# Fitting a helical minibinder to a Clostridium zinc ribbon protein

The site on this zinc ribbon domain-containing protein from Clostridium poses a mixed chemical problem. Oily and aromatic side chains lie among charges and exposed backbone groups, so a binder must cover nonpolar surface without leaving polar atoms buried and unpaired.

Target sequence: MFCKACGKEVGDEDSFCKYCGKQLKEVEKDYTISYKILWYDMCYFGNREKIKEKGSFISTIKVSSMNKLDASSKAMYKIKEIYNDIYSNYHWREWNYIIMCIY

Starting binder, 81 residues: NILERARAMYRYLRYMVKNGSRRQLRQVLRRAEYRAEEVRRKLREEAEQGESDEDEEIELAQVLNNIEFMMRLIRRFLRSQ

Structure prediction before any mutation:
């Protein structure tokens, strides 16, 4: 293959051009995502119906990804995989996640 | 700007979930849908132009997720007795 920046021939497996230093392929980095889980219950008592924020906690997850945007997407799928069975088994409960920081 | 309007909508939805009547919750859903669609359009425009700020795109996606979550919660509540 040829480096698009300098035009010189480079190896097909090279991550960086040895002549100009241009990145030739995407490189995964480790990201730490801090996130919050929160859940709401729908309370039905007599003639009263109410939505209550019942709890929250903060946790972290690590993903290997090309950039923050991709890392955020991967984190979303992993967070859902972890918590969906815990919080989706109750017909009176809804849950959400909030990504707080990506390092 | 769009991000600040979306964040304000999310705060208002949290307030309305805590304090609003069923009628008020129906009314806020219409406003929330308008705001959510505004954010969706902005995200589509940034993707098509390819000139997006990565951090802004993440923030827009998160606030959209939050608004959509609150709307689902309210809709589910309103459909139950």

All structures and outcomes here are computed, not measured. Each candidate is made from the best design so far and compared with it, and its replacements carry forward only if it wins. Residues marked "target" belong to the target; all others are the binder's.

## The flanking helices and helix 3

Problem: Do p.Tyr10Arg, p.Arg22Leu and p.Glu54Asn leave predicted binding unchanged?

Solution: No, predicted binding falls sharply. In the starting design, Tyr10 grazes target Ile98, Arg22 forms a salt bridge with target Glu49, and Glu54 hydrogen-bonds to the backbone of target Lys68 and Leu69. The candidate cannot be placed reliably, so its contacts offer no explanation.

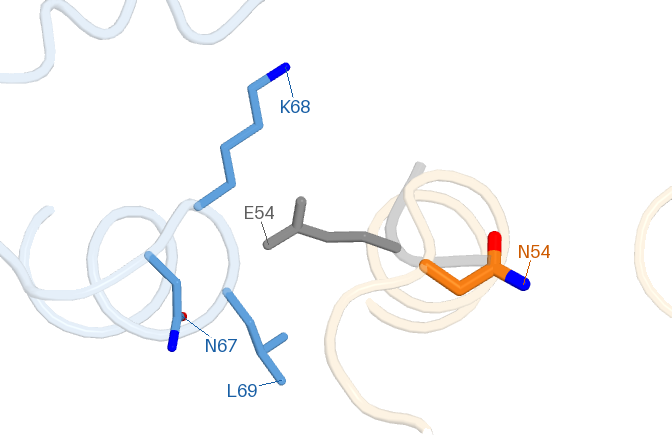
Close-up of p.Glu54Asn by target Asn67, Lys68 and Leu69, with the old side chain gray, the new one orange and target residues blue. Throughout, dashed lines are the polar contacts of just the one model drawn; the text counts only contacts that most of the models share.

Problem: Would a candidate with p.Val17Ile, p.Asn65His and p.Leu73Lys outcompete the best design so far?

Solution: No, it is predicted to lose badly. Val17 originally touches target Ile51, Asn65 hydrogen-bonds to target Asn96, and Leu73 rests on target Tyr40, Ile51 and Glu94. No trustworthy arrangement emerges, though burying lysine's charge in that largely oily patch could be costly.

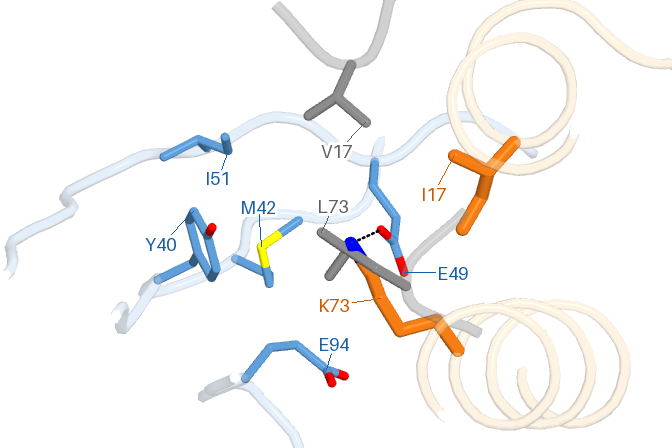
The p.Leu73Lys and p.Val17Ile replacements near target Tyr40, Ile51 and Glu94.

Problem: What would you expect p.Val17Glu, p.Arg22Glu and p.Ile58Val to do to binding?

Solution: They are predicted to weaken it greatly. Val58 keeps isoleucine's contacts with target Lys68, Leu69 and Ile102 and adds target Ser72. However, Glu17 puts a charge against target Ile51, Glu22 cannot pair with target Glu49, and Arg14 loses its salt bridge to target Glu53. The new acids are plausible culprits.

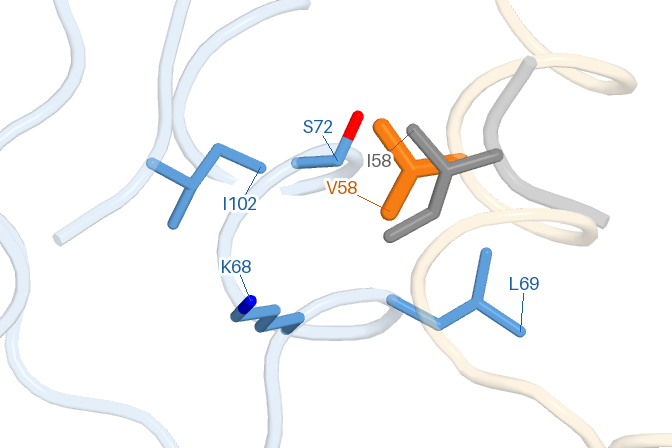
The p.Ile58Val replacement among target Lys68, Leu69, Ser72 and Ile102.

## Helix 3 along the target's strands and loops

Problem: Would p.Leu73Tyr and p.Arg76Phe help or hurt the interaction?

Solution: Hurt, and severely, the prediction says. Phe76 still touches target Met42 and His91, but lacks arginine's salt bridge to target Glu94 and its hydrogen bonds to the backbone of target His91 and Arg93. Tyr73 leaves target Tyr40 and Glu94 and bonds to the backbone of target Lys50 and Ile51. The binder shifts, perhaps to accommodate the rings.

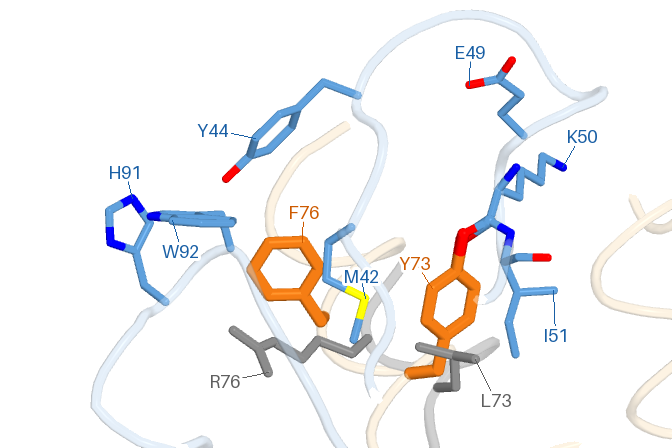
The p.Arg76Phe and p.Leu73Tyr replacements near target Met42, Lys50, Ile51 and His91.

Problem: What is the net effect of p.Arg14His, p.Asp55Pro and p.Leu73Tyr?

Solution: A net loss in predicted binding. His14 and Pro55 give up salt bridges to target Glu53 and Lys68, respectively. Tyr73 settles on target Met42 and Ile51, and the binder moves again. Both tyrosine candidates shift, suggesting that position 73 has little room for a ring.

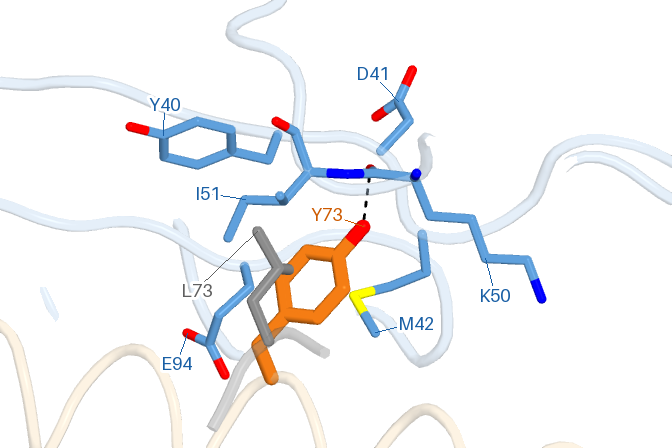
The p.Leu73Tyr replacement near target Tyr40, Met42, Ile51 and Glu94.

Problem: Do p.Asn66Gln, p.Phe69Tyr and p.Ser80Gly leave the binder better or worse off?

Solution: Much worse, as modelled. Tyr69 keeps phenylalanine's contacts and adds target Leu38 and a hydrogen bond to the backbone of target Glu94. But the longer Gln66 loses the hydrogen bond to target Asn96, Gly80 loses one to target Tyr44, and Gln62 releases the backbone of target Tyr97. These losses may outweigh the gains.

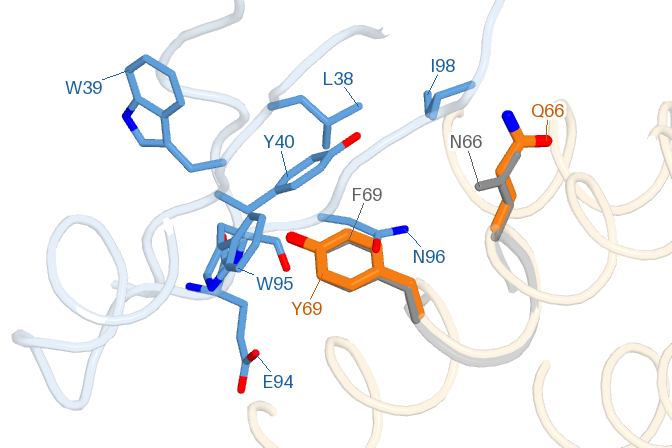
The p.Phe69Tyr and p.Asn66Gln replacements by target Leu38, Tyr40, Glu94 and Asn96.

Problem: Is predicted binding unchanged by p.Gln62Leu, p.Asn65Ile and p.Phe77Tyr?

Solution: No, it is predicted to drop. Leu62 touches target Ile99 but cannot make glutamine's hydrogen bonds to the backbone of target Tyr97 and Ile99. Ile65 trades a bond to target Asn96 for contact with target Met76. Tyr77 keeps the ring's contacts and bonds to the backbone of target Glu49. The unpaired strand backbone is a likely cost.

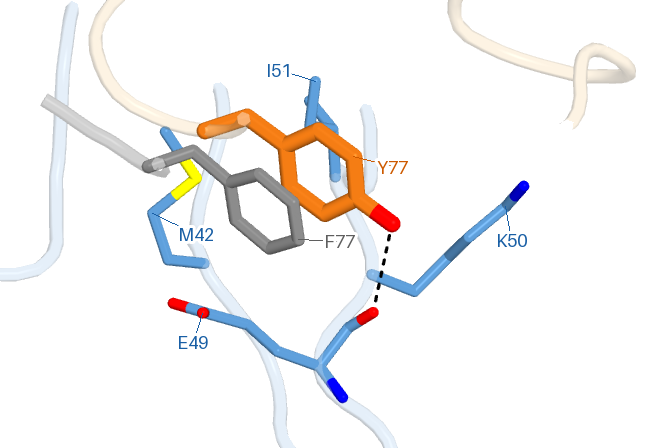
The p.Phe77Tyr replacement beside target Met42, Glu49, Lys50 and Ile51.

## The ends and edges of the interface

Problem: Would a candidate with p.Tyr10Ala, p.Glu57Asp and p.Ser80Asp outcompete the best design so far?

Solution: No, the prediction has it losing. Asp80 preserves serine's hydrogen bond to target Tyr44, but Ala10 no longer reaches target Ile98, and Asp57 only skims target Leu69, where glutamate packed. Gln62 also loses its bond to target Tyr97. The shorter side chains may loosen the fit.

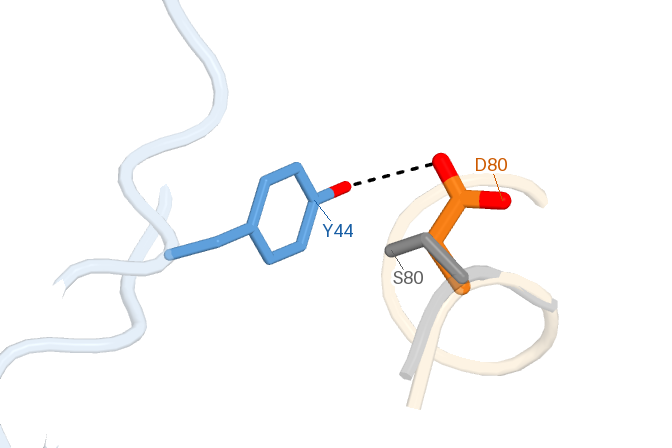
The p.Ser80Asp replacement next to target Tyr44.

Problem: What would you expect from p.Arg14Asn, p.Val17Lys and p.Asn65Ser?

Solution: Far weaker binding is predicted. These positions originally meet target Glu53, Ile51 and Asn96, respectively, and the new contacts are too uncertain to read. Both charged replacements of Val17 occur in large predicted losses, hinting that target Ile51 prefers a nonpolar neighbor.

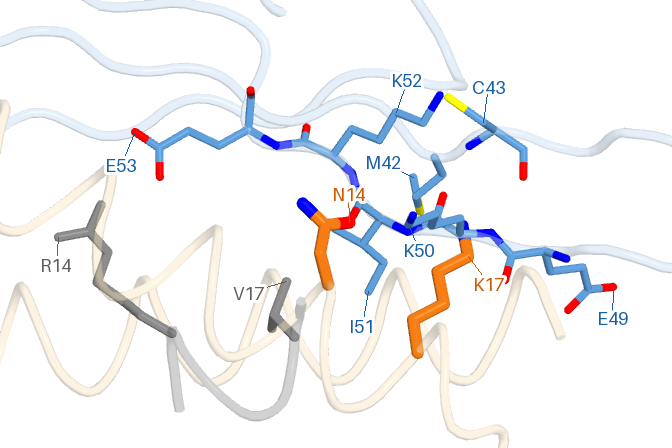
The p.Val17Lys and p.Arg14Asn replacements, laid onto the earlier design's pose, near target Ile51 and Glu53.

Problem: Would p.Tyr10Leu, p.Arg76Met and p.Phe77Glu help or hurt?

Solution: Hurt, in the prediction. Leu10 makes no lasting contact. Met76 lies against target Ile51, Trp92, Arg93 and Glu94 without arginine's polar bonds. Glu77 retains only target Met42 from phenylalanine's patch, which includes target Ile51. Removing charge near an acid while adding it near oily surface seems a poor exchange.

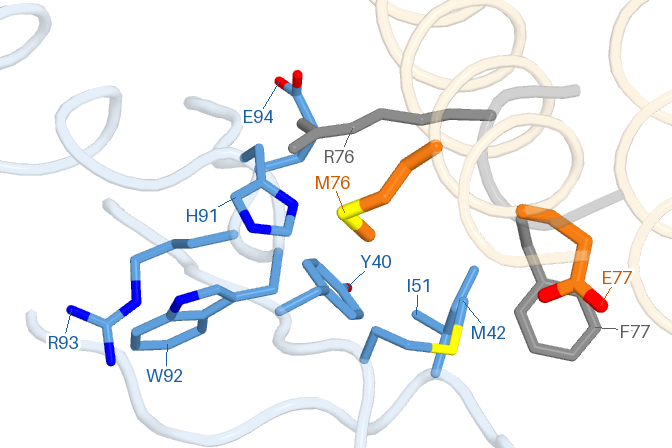
The p.Arg76Met and p.Phe77Glu replacements near target Met42, Ile51, Arg93 and Glu94.

Problem: What is the net effect of p.Glu54Asp and p.Arg76Ile?

Solution: A net loss in computed binding. Asp54 keeps the charge but, perhaps for lack of reach, loses the backbone bonds to target Lys68 and Leu69. Ile76 touches target Met42 and Glu94 with no salt bridge or hydrogen bonds. Either change could be responsible.

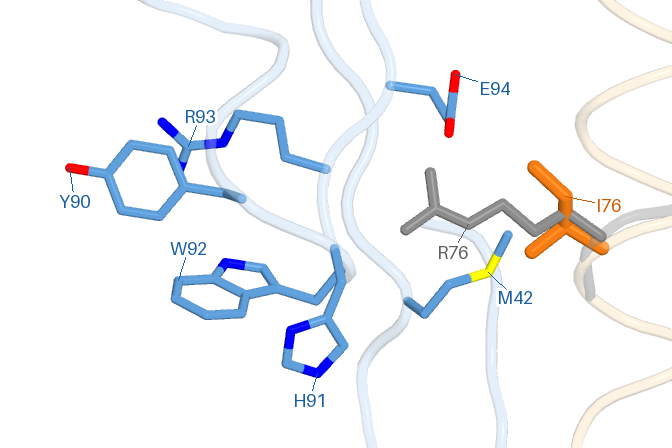
The p.Arg76Ile replacement by target Met42, His91, Arg93 and Glu94.

Problem: With p.Glu54Lys and p.Asp55Pro, does the candidate hold the target more or less tightly than the best design so far?

Solution: Far less tightly, by prediction. Both positions let go of target Lys68, and Glu57 and Ile58 lose contact with target Leu69 and Ile102, respectively. Removing the acids and adding a positive charge near a target lysine plausibly disengages this end of helix 3.

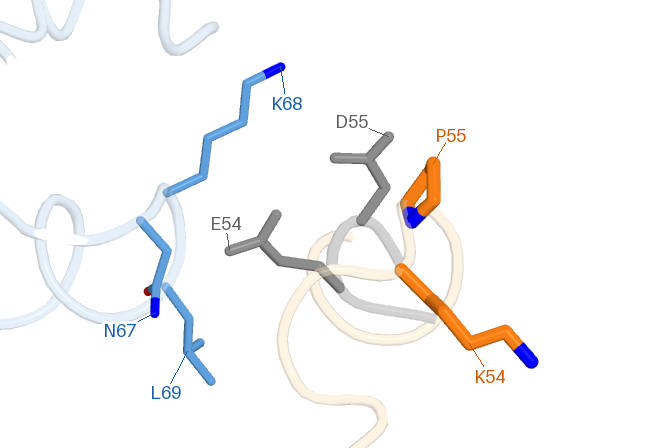
The p.Glu54Lys and p.Asp55Pro replacements near target Asn67, Lys68 and Leu69.

Problem: Do p.Arg22Glu and p.Ile58Met leave predicted binding unchanged?

Solution: No, predicted binding goes down. Met58 meets the same target residues as isoleucine: Lys68, Leu69 and Ile102. Glu22 loses the salt bridge to target Glu49. Like charges may repel, or the flexible methionine may fit less snugly; this candidate cannot separate the two.

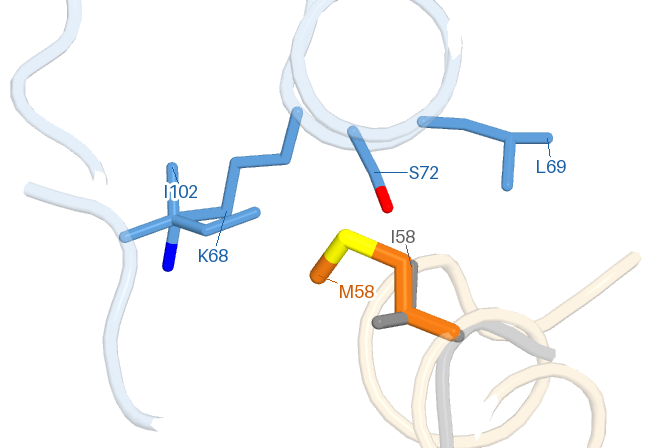
The p.Ile58Met replacement among target Lys68, Leu69, Ser72 and Ile102.

Problem: Would a candidate with p.Tyr10Trp and p.Gln62Met outcompete the best design so far?

Solution: No, it is expected to lose. Trp10 presses on target Ile98, which tyrosine only grazes, and Met62 lies against target Ile98 and Ile99. As with leucine at 62, the backbone hydrogen bonds disappear, and added nonpolar contact apparently does not repay them.

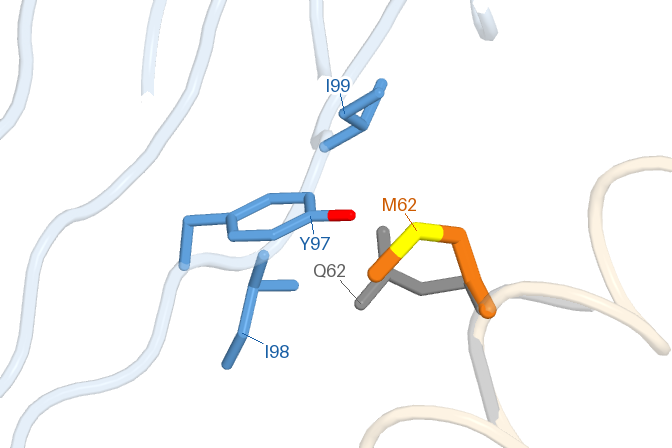
The p.Gln62Met replacement beside target Tyr97, Ile98 and Ile99.

## The face of helix 3 and its neighbors

Problem: What would you expect p.Leu73Val, p.Arg76Lys and p.Gln81Asn to do to binding?

Solution: They are predicted to strengthen it, so this becomes the best design so far. Val73 keeps leucine's contacts with less bulk. Lys76 preserves the salt bridge to target Glu94 and the backbone bond to target Arg93, while Asn81, like glutamine, only brushes target Glu49. Phe69 now reaches target Leu38, and Arg72 engages target Glu94 and the backbone of target Trp95, although Arg14 loses its salt bridge. Smaller side chains may seat the helix better, but no replacement can be credited alone.

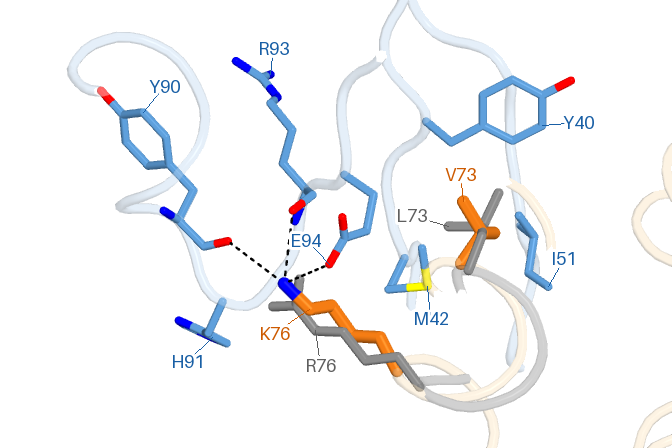
The p.Arg76Lys and p.Leu73Val replacements near target Tyr40, Ile51, Arg93 and Glu94.

Problem: Would p.Asn65Val and p.Phe77Met help or hurt?

Solution: Help, according to the prediction, and both carry forward into a new best design so far. Val65 stays against target Tyr97 but gives up hydrogen bonds to target Asn96 and Tyr97. Met77 keeps only target Ile51 from phenylalanine's broad patch. The Arg22 salt bridge and a backbone bond from Glu54 also go. The contacts do not explain the gain, though valine may be cheaper to bury than asparagine.

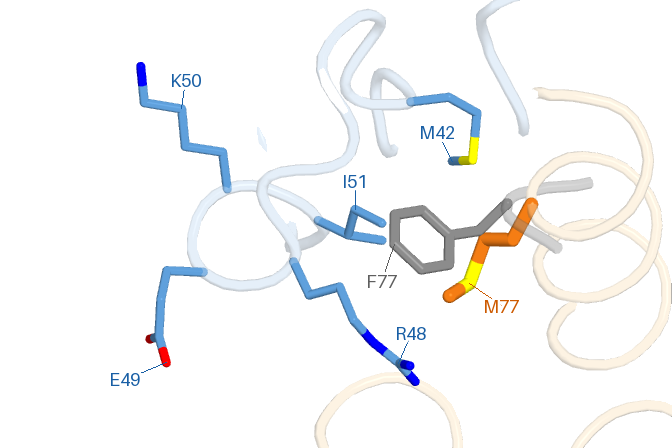
The p.Phe77Met replacement near target Met42, Glu49 and Ile51.

Problem: What is the net effect of p.Ala61Leu and p.Met77Leu?

Solution: A net loss in modelled binding. Where alanine only skims target Met76, Leu61 meets target Leu69, Ser72 and Met76. Leu77 keeps target Ile51 and adds target Phe45 and Arg48. Yet Asp55 loses its salt bridge to target Lys68, and Glu54 leaves target Leu69. Bulk at 61 may lever that end away.

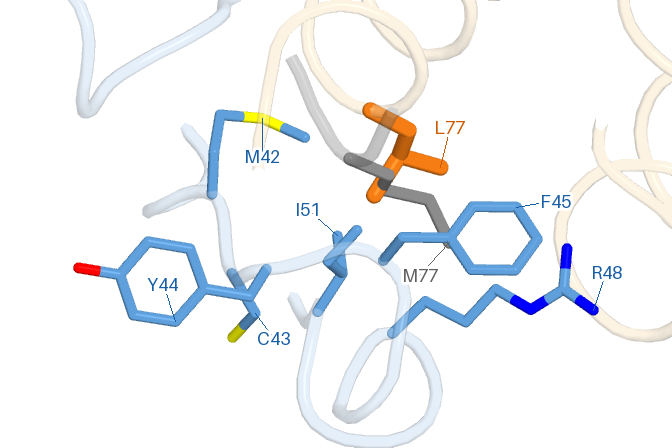
The p.Met77Leu replacement by target Phe45, Arg48 and Ile51.

Problem: Do p.Lys18Glu and p.Phe69Met leave the binder better or worse off?

Solution: Much worse, in the prediction, with no dependable placement on the target. Lys18 has no regular partner, whereas Phe69 spans target Leu38, Tyr40, Glu94, Trp95 and Asn96. Losing that broad ring is the likelier cause, though the charge reversal may contribute.

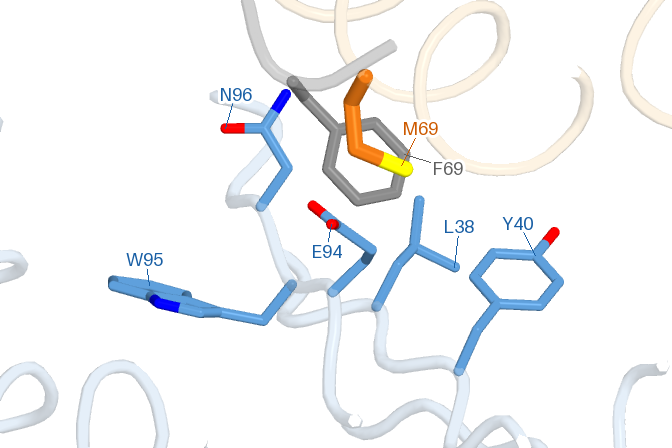
The p.Phe69Met replacement amid target Leu38, Tyr40, Glu94, Trp95 and Asn96.

Problem: Is predicted binding unchanged by p.Leu25Tyr and p.Glu57Tyr?

Solution: No, it is predicted to fall. Tyr25 loses leucine's faint touch on target Arg48, and Tyr57 rests on target Leu69 just as glutamate does. Arg22 even regains its salt bridge, so the contacts leave this loss unexplained.

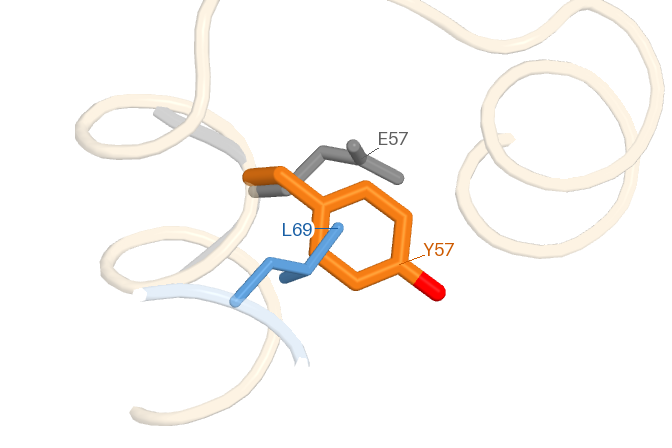
The p.Glu57Tyr replacement next to target Leu69.

## What this target wants

The best design overall carries p.Asn65Val, p.Leu73Val, p.Arg76Lys, p.Phe77Met and p.Gln81Asn. It is predicted to bind far better than the start, with a confidently modelled interface.

Final sequence: NILERARAMYRYLRYMVKNGSRRQLRQVLRRAEYRAEEVRRKLREEAEQGESDEDEEIELAQVLVNIEFMMRVIRKMLRSN

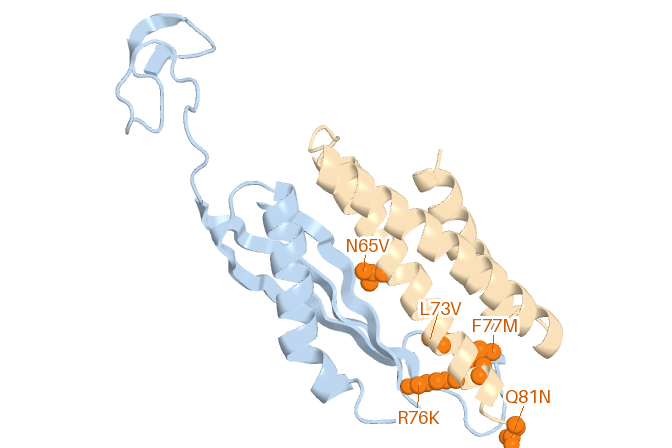
The whole final complex, with the target pale blue, the binder pale orange and side chains that differ from the start as orange spheres.

Helix 3 carries the interface, although every candidate combines replacements, so single-position preferences remain inferences. At its beginning, the predictions favor acidic Glu54, Asp55 and Glu57 with nonpolar Ile58 around target Lys68 and Leu69. In the middle, they favor Gln62 bonding to the backbone of target Tyr97 and Ile99, Asn66 pairing with target Asn96, compact Val65 against target Tyr97, and the Phe69 ring over target Leu38 and Tyr40. Toward its end, they favor positive Arg72 and Lys76 around target Glu94, a small aliphatic residue at 73, and nonpolar Met77 joining Val17 on target Ile51.

The predictions disfavor charges at 17, 73 or 77, nonpolar side chains at 62 or 76, loss of the acids near target Lys68, and extra bulk at 61 or 73. The outlying salt bridges from Arg14 and Arg22 appear dispensable, and adding contacts does not by itself improve predicted binding.